# A nanobody against the protein component of ribonuclease P

The target was the protein component of ribonuclease P, a tRNA-processing enzyme, from a Latescibacteria bacterium. The site lay mostly on helices, where leucines and aromatic residues sat among many charged side chains.

Target sequence: MEKLTSRELSPLFEKGRRKRGKVLDLYWMPSDSFKVAVLLTRKVKGSVVRSKTRRRVKEALRLLLPEVKRGCHIAVVVRNGDKDYWELLRELKDLLRSVGLLCGRRYGA

Starting nanobody: QVQLVETGGGSVQAGDSLTLSCAASERISSSDPVGWYRQVPGKEREPVAALNGGTGRTNYADSVEGRFTISRDNAKNTMYLRMSSLKPEDTAVYYCAALPEQSSGPSPLYWGQGTQVTVSS

A model of the two together, with the target as the first chain:
């Protein structure tokens, strides 16, 4: 999973598109490369909670990553910590689908 | 409405193997994420393994990587967690989870009632 640099994050936050979920914000914009970042807001307190939360969101994103459309930069920003892995996975999947970034389309047929 | 039922838990000795099963009441698409988490009483749930059947991508917790294998049998509508080289630290209630897609609205998240695994020294 290629990570966004600080130089790449600024235009993403300033000029990219944004979708707000319950505990995650999704930012994205077209690019010649495919790179991702997982960040936490200052509202997520405590080093243990921050580390665990970052790891859980990264793992959820990694599970979905092969289905995510290429040619873009993506940042997932966590606004609330201490959330269950499966709830984070659900929200991340729903956000990515809602903005058209998932390649797969498996409706329960 | 999907119901998930875990079976296969029990008491074993350290070093043993055990396979958990999770039967779904309705078909879950091969591309929908499925997985397992575990919980020790009084502690928060801990993710163990996840599988995205559409891509074959798997994730494992660091503490179980190399020892546990998640799989599914679509014909039996059943998911598995094969646990080998079990340690006392693996003692927990194990729950399966499924995240099927819906055509509209938020994706439903299902999980079962859990099955106890106890590993003695």
């Amino acid at each position: 999973m290629e990570k966004l640099t600080s130089r790449e994050l600024s235009p993403l936050f300033e000029k990219g598109r944004r979708k707000r979920g319950k505990v995650l914000d999704l930012y994205w914009m077209p690019s010649d490369s495919f790179k991702v970042a997982v960040l936490l807001t200052r509202k997520v307190k405590g080093s243990v909670v921050r580390s665990k939360t970052r790891r859980r969101v990264k793992e959820a994103l990694r599970l979905l990553l092969p289905e995510v459309k290429r040619g873009c930069h993506i940042a997932v920003v966590v606004r609330n910590g201490d959330k269950d892995y499966w709830e984070l996975l659900r929200e991340l999947k729903d956000l990515l689908r809602s903005v058209g970034l998932l390649c797969g389309r498996r409706y329960g047929a | 409405q999907v119901q998930l039922v875990e079976t296969g838990g029990g008491s074993v000795q350290a070093g043993d193997s055990l396979t958990l099963s999770c039967a779904a009441s309705e078909r879950i698409s091969s591309s929908d994420p499925v997985g397992w988490y575990r919980q020790v009483p009084g502690k928060e749930r801990e993710p163990v393994a996840a599988l995205n059947g559409g891509t074959g991508r798997t994730n494992y917790a660091d503490s179980v990587e190399g020892r546990f294998t998640i799989s599914r049998d679509n014909a039996k509508n059943t998911m598995y967690l094969r646990m080998s080289s079990l340690k006392p630290e693996d003692t927990a209630v194990y729950y399966c989870a499924a995240l099927p897609e819906q055509s509209s609205g938020p994706s439903p998240l299902y999980w079962g009632q859990g099955t106890q695994v106890t590993v003695s020294s």

All structures and outcomes described here were computed, and none was measured. Numbering runs sequentially along each chain and follows no antibody scheme.

At the start, the binder's CDR2 lay over target L63, P66 and E67. Its CDR3 covered target W86, L89 and R90 and reached K93, D94 and R97, while framework E44 formed salt bridges with target K52 and R56. Each trial mutated the baseline, the best design up to that point.

## Trial 1: G35N

G35N, in CDR1, sent computed binding sharply down. The glycine had only grazed target W86, and the mutant could not be placed reliably. A polar amide may have been hard to accommodate so near the indole ring.

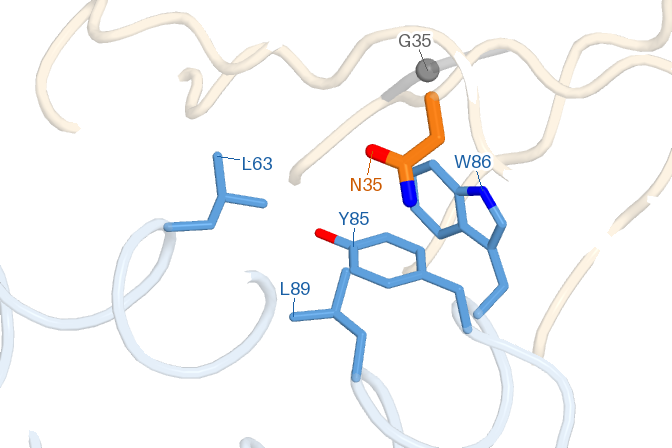
G35N laid onto the earlier pose near target L63, Y85, W86 and L89, with the old side chain gray, the new one orange and target residues blue. Each close-up shows one of several predicted models, with close polar atoms joined by dashes; some don't hold up in repeat predictions, and the text doesn't count them.

## Trial 2: T58N and L109F

With T58N in CDR2 and L109F in CDR3, computed binding went far down. T58 had scarcely reached target L63, whereas L109 had rested against target W86 and R90. A rigid ring may have fitted there poorly, but no dependable pose emerged, and neither mutation was tested alone.

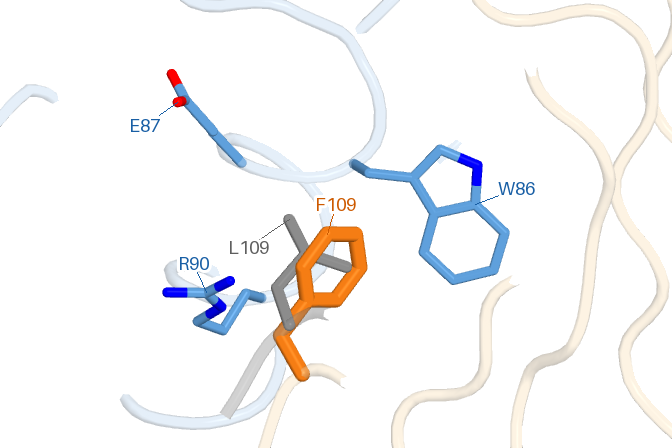
L109F beside target W86, E87 and R90.

## Trial 3: S107K

The CDR3 mutation S107K took computed binding steeply down. The serine's backbone had hydrogen-bonded to target R90 and D94, and its hydroxyl to D94. The mutant's position was uncertain, but this loop, as it then stood, may not have accommodated a long cation beside R90.

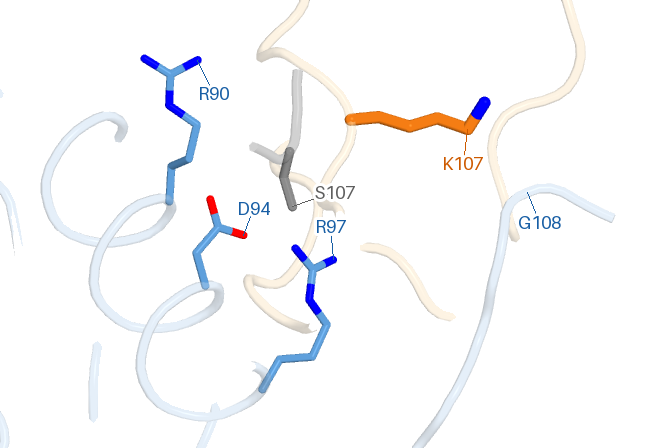
S107K laid onto the earlier pose near target R90, D94 and R97.

## Trial 4: S107G

Computed binding went down heavily with S107G, and no trustworthy pose remained. Glycine removed the hydroxyl that had bonded to target D94 and allowed the backbone more freedom. The starting loop may have depended on that small polar anchor.

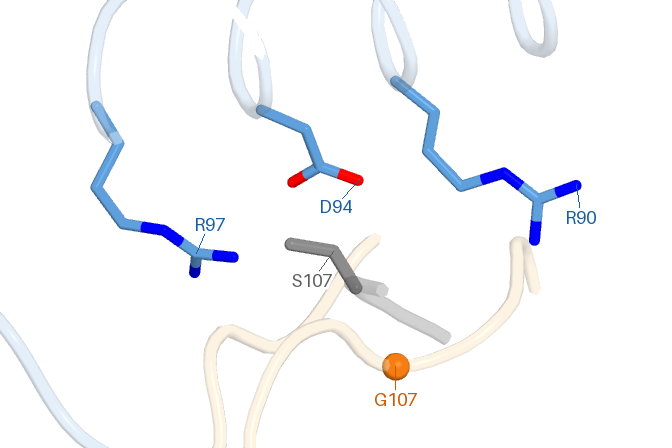
S107G laid onto the earlier pose near target R90, D94 and R97.

## Trial 5: N59D and A97Y

Pairing N59D in CDR2 with A97Y in CDR3 drove computed binding far down. Binder N59 had hydrogen-bonded to the backbone of target E59 and touched L63, while binder A97 had met target W86. Aspartate lacks the amide donor and might repel E59, and tyrosine might crowd W86. Without a credible pose, neither explanation could be singled out.

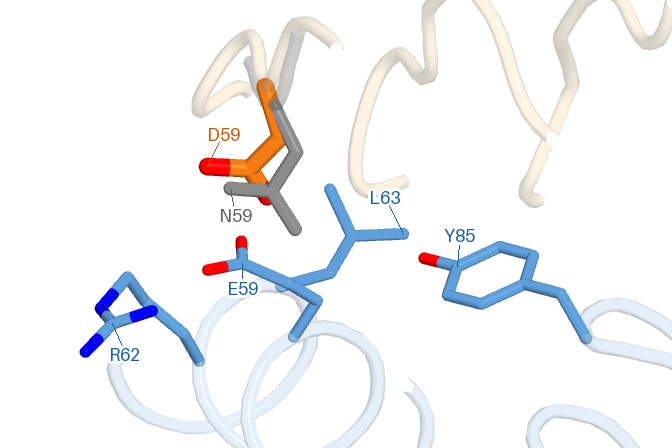
N59D laid onto the earlier pose near target E59, R62, L63 and Y85.

## Trial 6: A97V

On A97V alone, computed binding went up. Valine kept the alanine's contact with target W86, and binder P33 now packed on that residue too. The two added methyl groups probably filled spare room against the indole. The mutation entered the baseline.

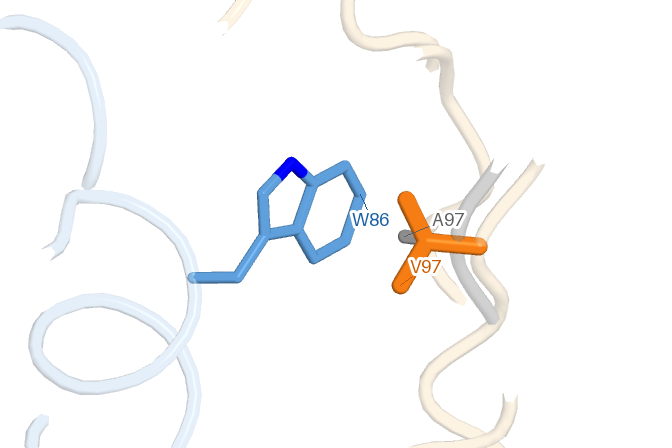
A97V beside target W86.

## Trial 7: P33I and S103R

P33I in CDR1 and S103R in CDR3 together moved computed binding up, and both were kept. Proline had touched target W86 and L89, and isoleucine extended this hydrophobic contact to L63. Binder position 103, previously without a steady partner, gained a backbone hydrogen bond to target R97. Broader nonpolar packing was a plausible cause, though the trial did not separate the two.

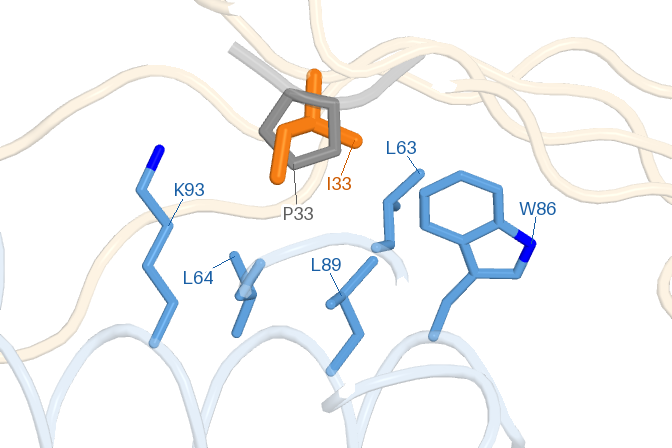
P33I among target L63, L64, W86, L89 and K93.

## Trial 8: A50F, N59L and P106Y

Computed binding went a long way down when A50F and N59L in CDR2 were combined with P106Y in CDR3. F50 added target Y85 to the alanine's partners, L63 and W86. Y106 hydrogen-bonded to target R90, and framework Y37 gained bonds to target D84 and the W86 backbone. Binder L59, however, could only pack where asparagine had bonded to the backbone of target E59. That loss, or crowding at position 50, may have outweighed the additions.

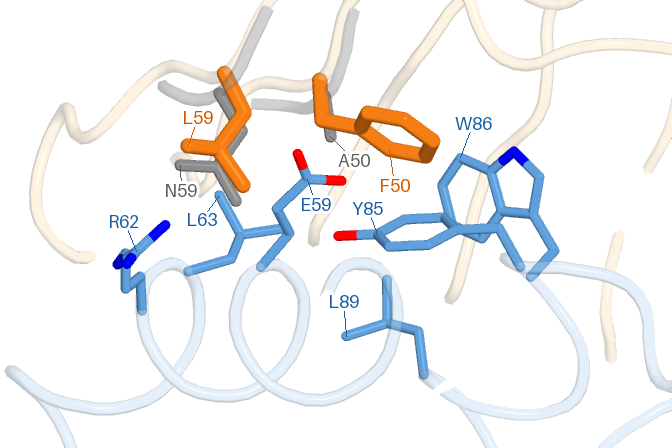
N59L and A50F near target E59, R62, L63, Y85, W86 and L89.

## Trial 9: T55S, P100V and P106R

T55S in CDR2, with P100V and P106R in CDR3, brought computed binding up, and all three joined the baseline. S55 stayed against target P66 but left E67. V100 had no steady partner, and R106 merely brushed target D94, as with the prolines before them.

Elsewhere, binder I33 traded target W86 for K93, and binder S107 gained a hydrogen bond to K93. Target R97 gained a salt bridge with binder E101 but lost its bonds to the backbones of binder Q102 and G105. Removing two prolines may have let CDR3 settle differently, although no single mutation could be credited.

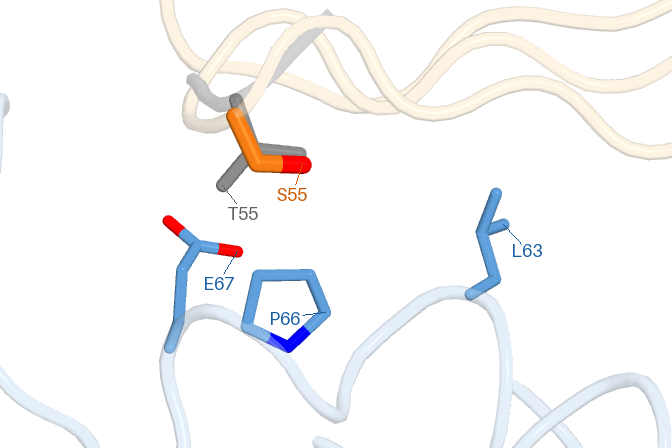
T55S near target L63, P66 and E67.

## Trial 10: G54A and L99I

G54A in CDR2 and L99I in CDR3 left computed binding about level, so neither was kept. The new methyl group at 54 rested on target E67, and isoleucine retained leucine's contacts with target L89 and R90. Both changes were modest and apparently tolerated.

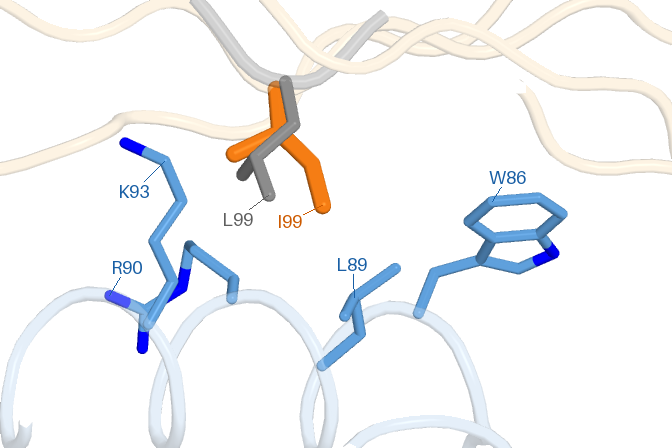
L99I near target W86, L89, R90 and K93.

## Trial 11: S107H

Computed binding held steady with S107H, which was not adopted. Histidine gave up serine's hydrogen bond to target K93 but packed against K93 and R97, and it bonded to D94 through both backbone and side chain. The exchange appeared to be an even one.

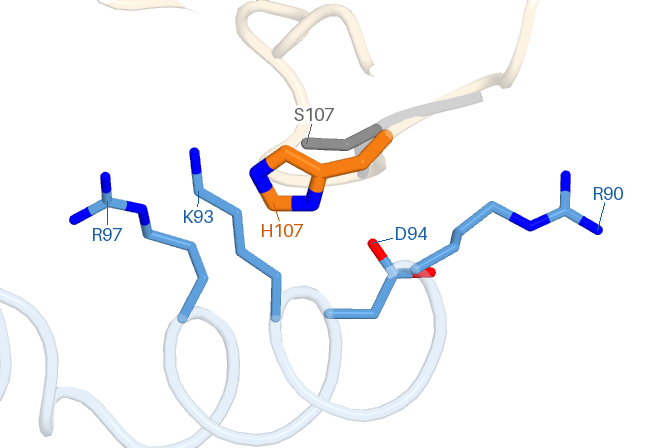
S107H among target R90, K93, D94 and R97.

## Trial 12: A50P, G54N and R103Y

Under A50P and G54N in CDR2, plus R103Y in CDR3, computed binding went down. P50 added a contact with target Y85, and N54 hydrogen-bonded to target E67. Y103 largely lost the packing that arginine had by then made on target Y107. Proline may have strained the strand at position 50, but the contacts did not identify a cause.

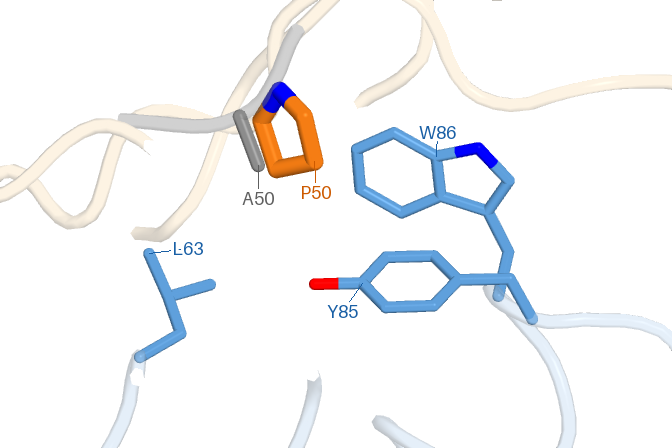
A50P beside target L63, Y85 and W86.

## Trial 13: V97A and L99I

Combining V97A and L99I in CDR3 made little difference to computed binding, and the baseline stood. Alanine still touched target W86, which I99 now reached in addition to L89 and R90. Isoleucine may have compensated for the smaller residue, or valine may have mattered less in this later design.

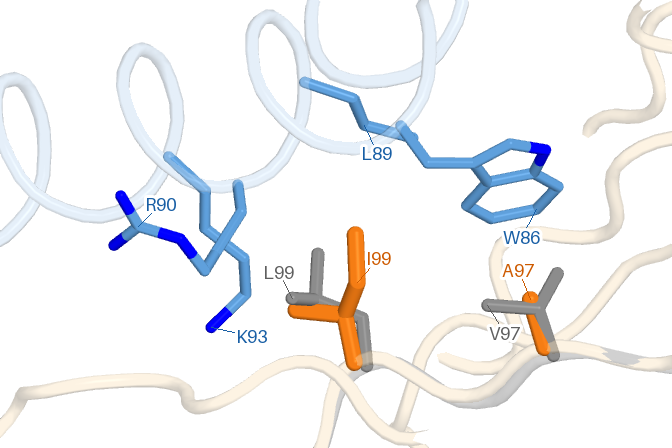
L99I and V97A near target W86, L89, R90 and K93.

## Trial 14: A50F and R103Q

A50F with R103Q pulled computed binding sharply down. Glutamine preserved the packing on target Y107. F50 kept target L63 and gained Y85 but lost W86, while binder I33 lost target L89. The ring probably disturbed the hydrophobic centre, in keeping with the other declines involving position 50, though it was never tested alone.

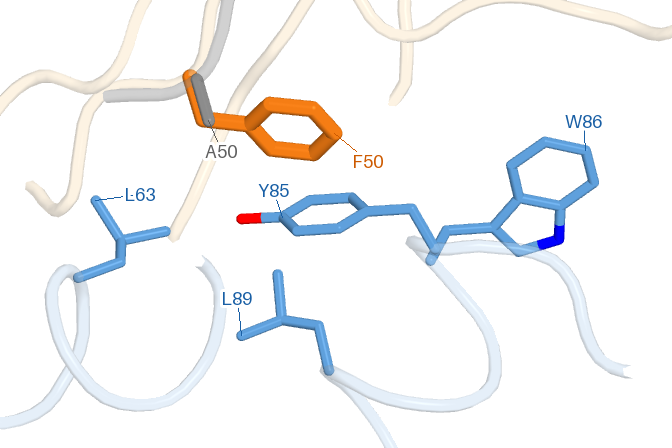
A50F among target L63, Y85, W86 and L89.

## Trial 15: Q102E and S107K

After Q102E and S107K, both in CDR3, computed binding was essentially unchanged, and neither was retained. E102 lost glutamine's faint contact with target Y107. Binder K107 formed a salt bridge with target D94, lay along R90 and K93, and bonded to R90 through its backbone. Lysine's contrast with trial 3 suggested that context mattered, whether the altered baseline or the added glutamate.

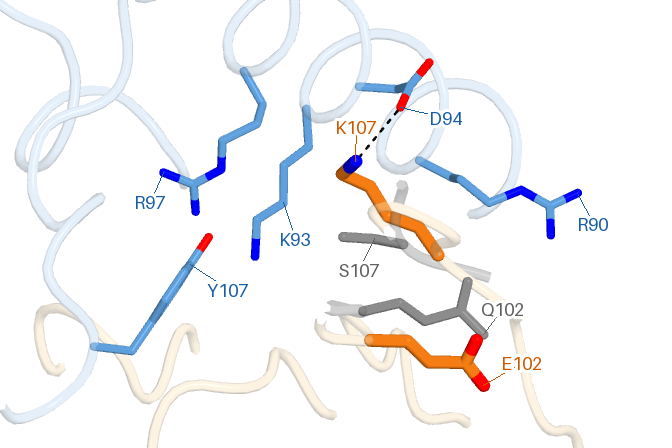
S107K and Q102E near target R90, K93, D94, R97 and Y107.

## Trial 16: R103S

Reverting with R103S kept computed binding about where it was, even though the contact with target Y107 disappeared. The arginine stayed in the baseline but seemed dispensable. This pointed to P33I as the likelier contributor in trial 7, although the loop had since changed.

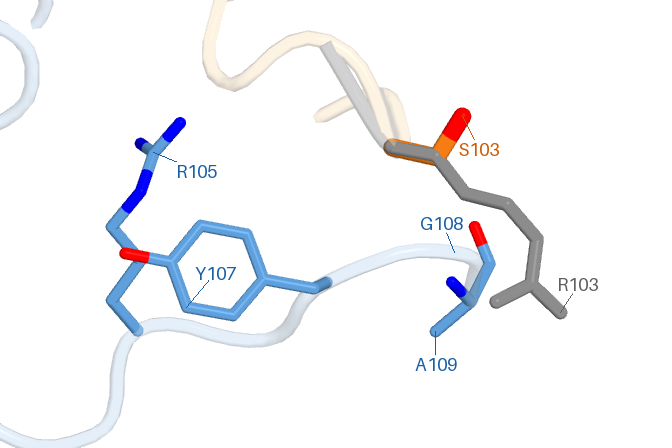
R103S near target R105 and Y107.

## The resulting design

The best design came from trial 9 and carried P33I, T55S, A97V, P100V, S103R and P106R. Its computed binding was far above that of the starting nanobody, and its interface was predicted with confidence.

Final sequence: QVQLVETGGGSVQAGDSLTLSCAASERISSSDIVGWYRQVPGKEREPVAALNGGSGRTNYADSVEGRFTISRDNAKNTMYLRMSSLKPEDTAVYYCVALVEQRSGRSPLYWGQGTQVTVSS

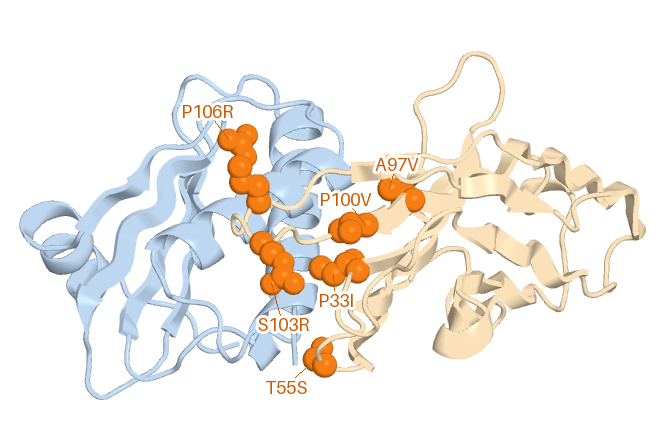
The final complex, with the target pale blue, the binder pale orange and the side chains that differ from the start as orange spheres.

## What this target wants from a binder

The predictions favored compact aliphatic side chains over target L63, W86 and L89: isoleucine at binder 33, alanine at 50, valine at 97, leucine or isoleucine at 99, and leucine at 109. They also favored leaving glycine at binder 35.

Around this centre, the modelled interface used polar partners. Binder N52 and N59 bonded to the backbones of target L63 and E59. Binder E44 paired with target K52 and R56, and binder E101 with target K93, R97 and R105, although N52, E44 and E101 were never varied. Binder 107 suited a hydrogen-bond donor near target D94: serine throughout, with histidine or lysine tolerated in the later loop.

The predictions argued against asparagine at binder 35 and, in the starting loop, glycine or lysine at 107. With less certainty, because these changes came in combinations, they disfavored aromatic rings at binder 50, 97 or 109, proline at 50, and replacement of N59. Extra contacts alone did not reliably raise computed binding.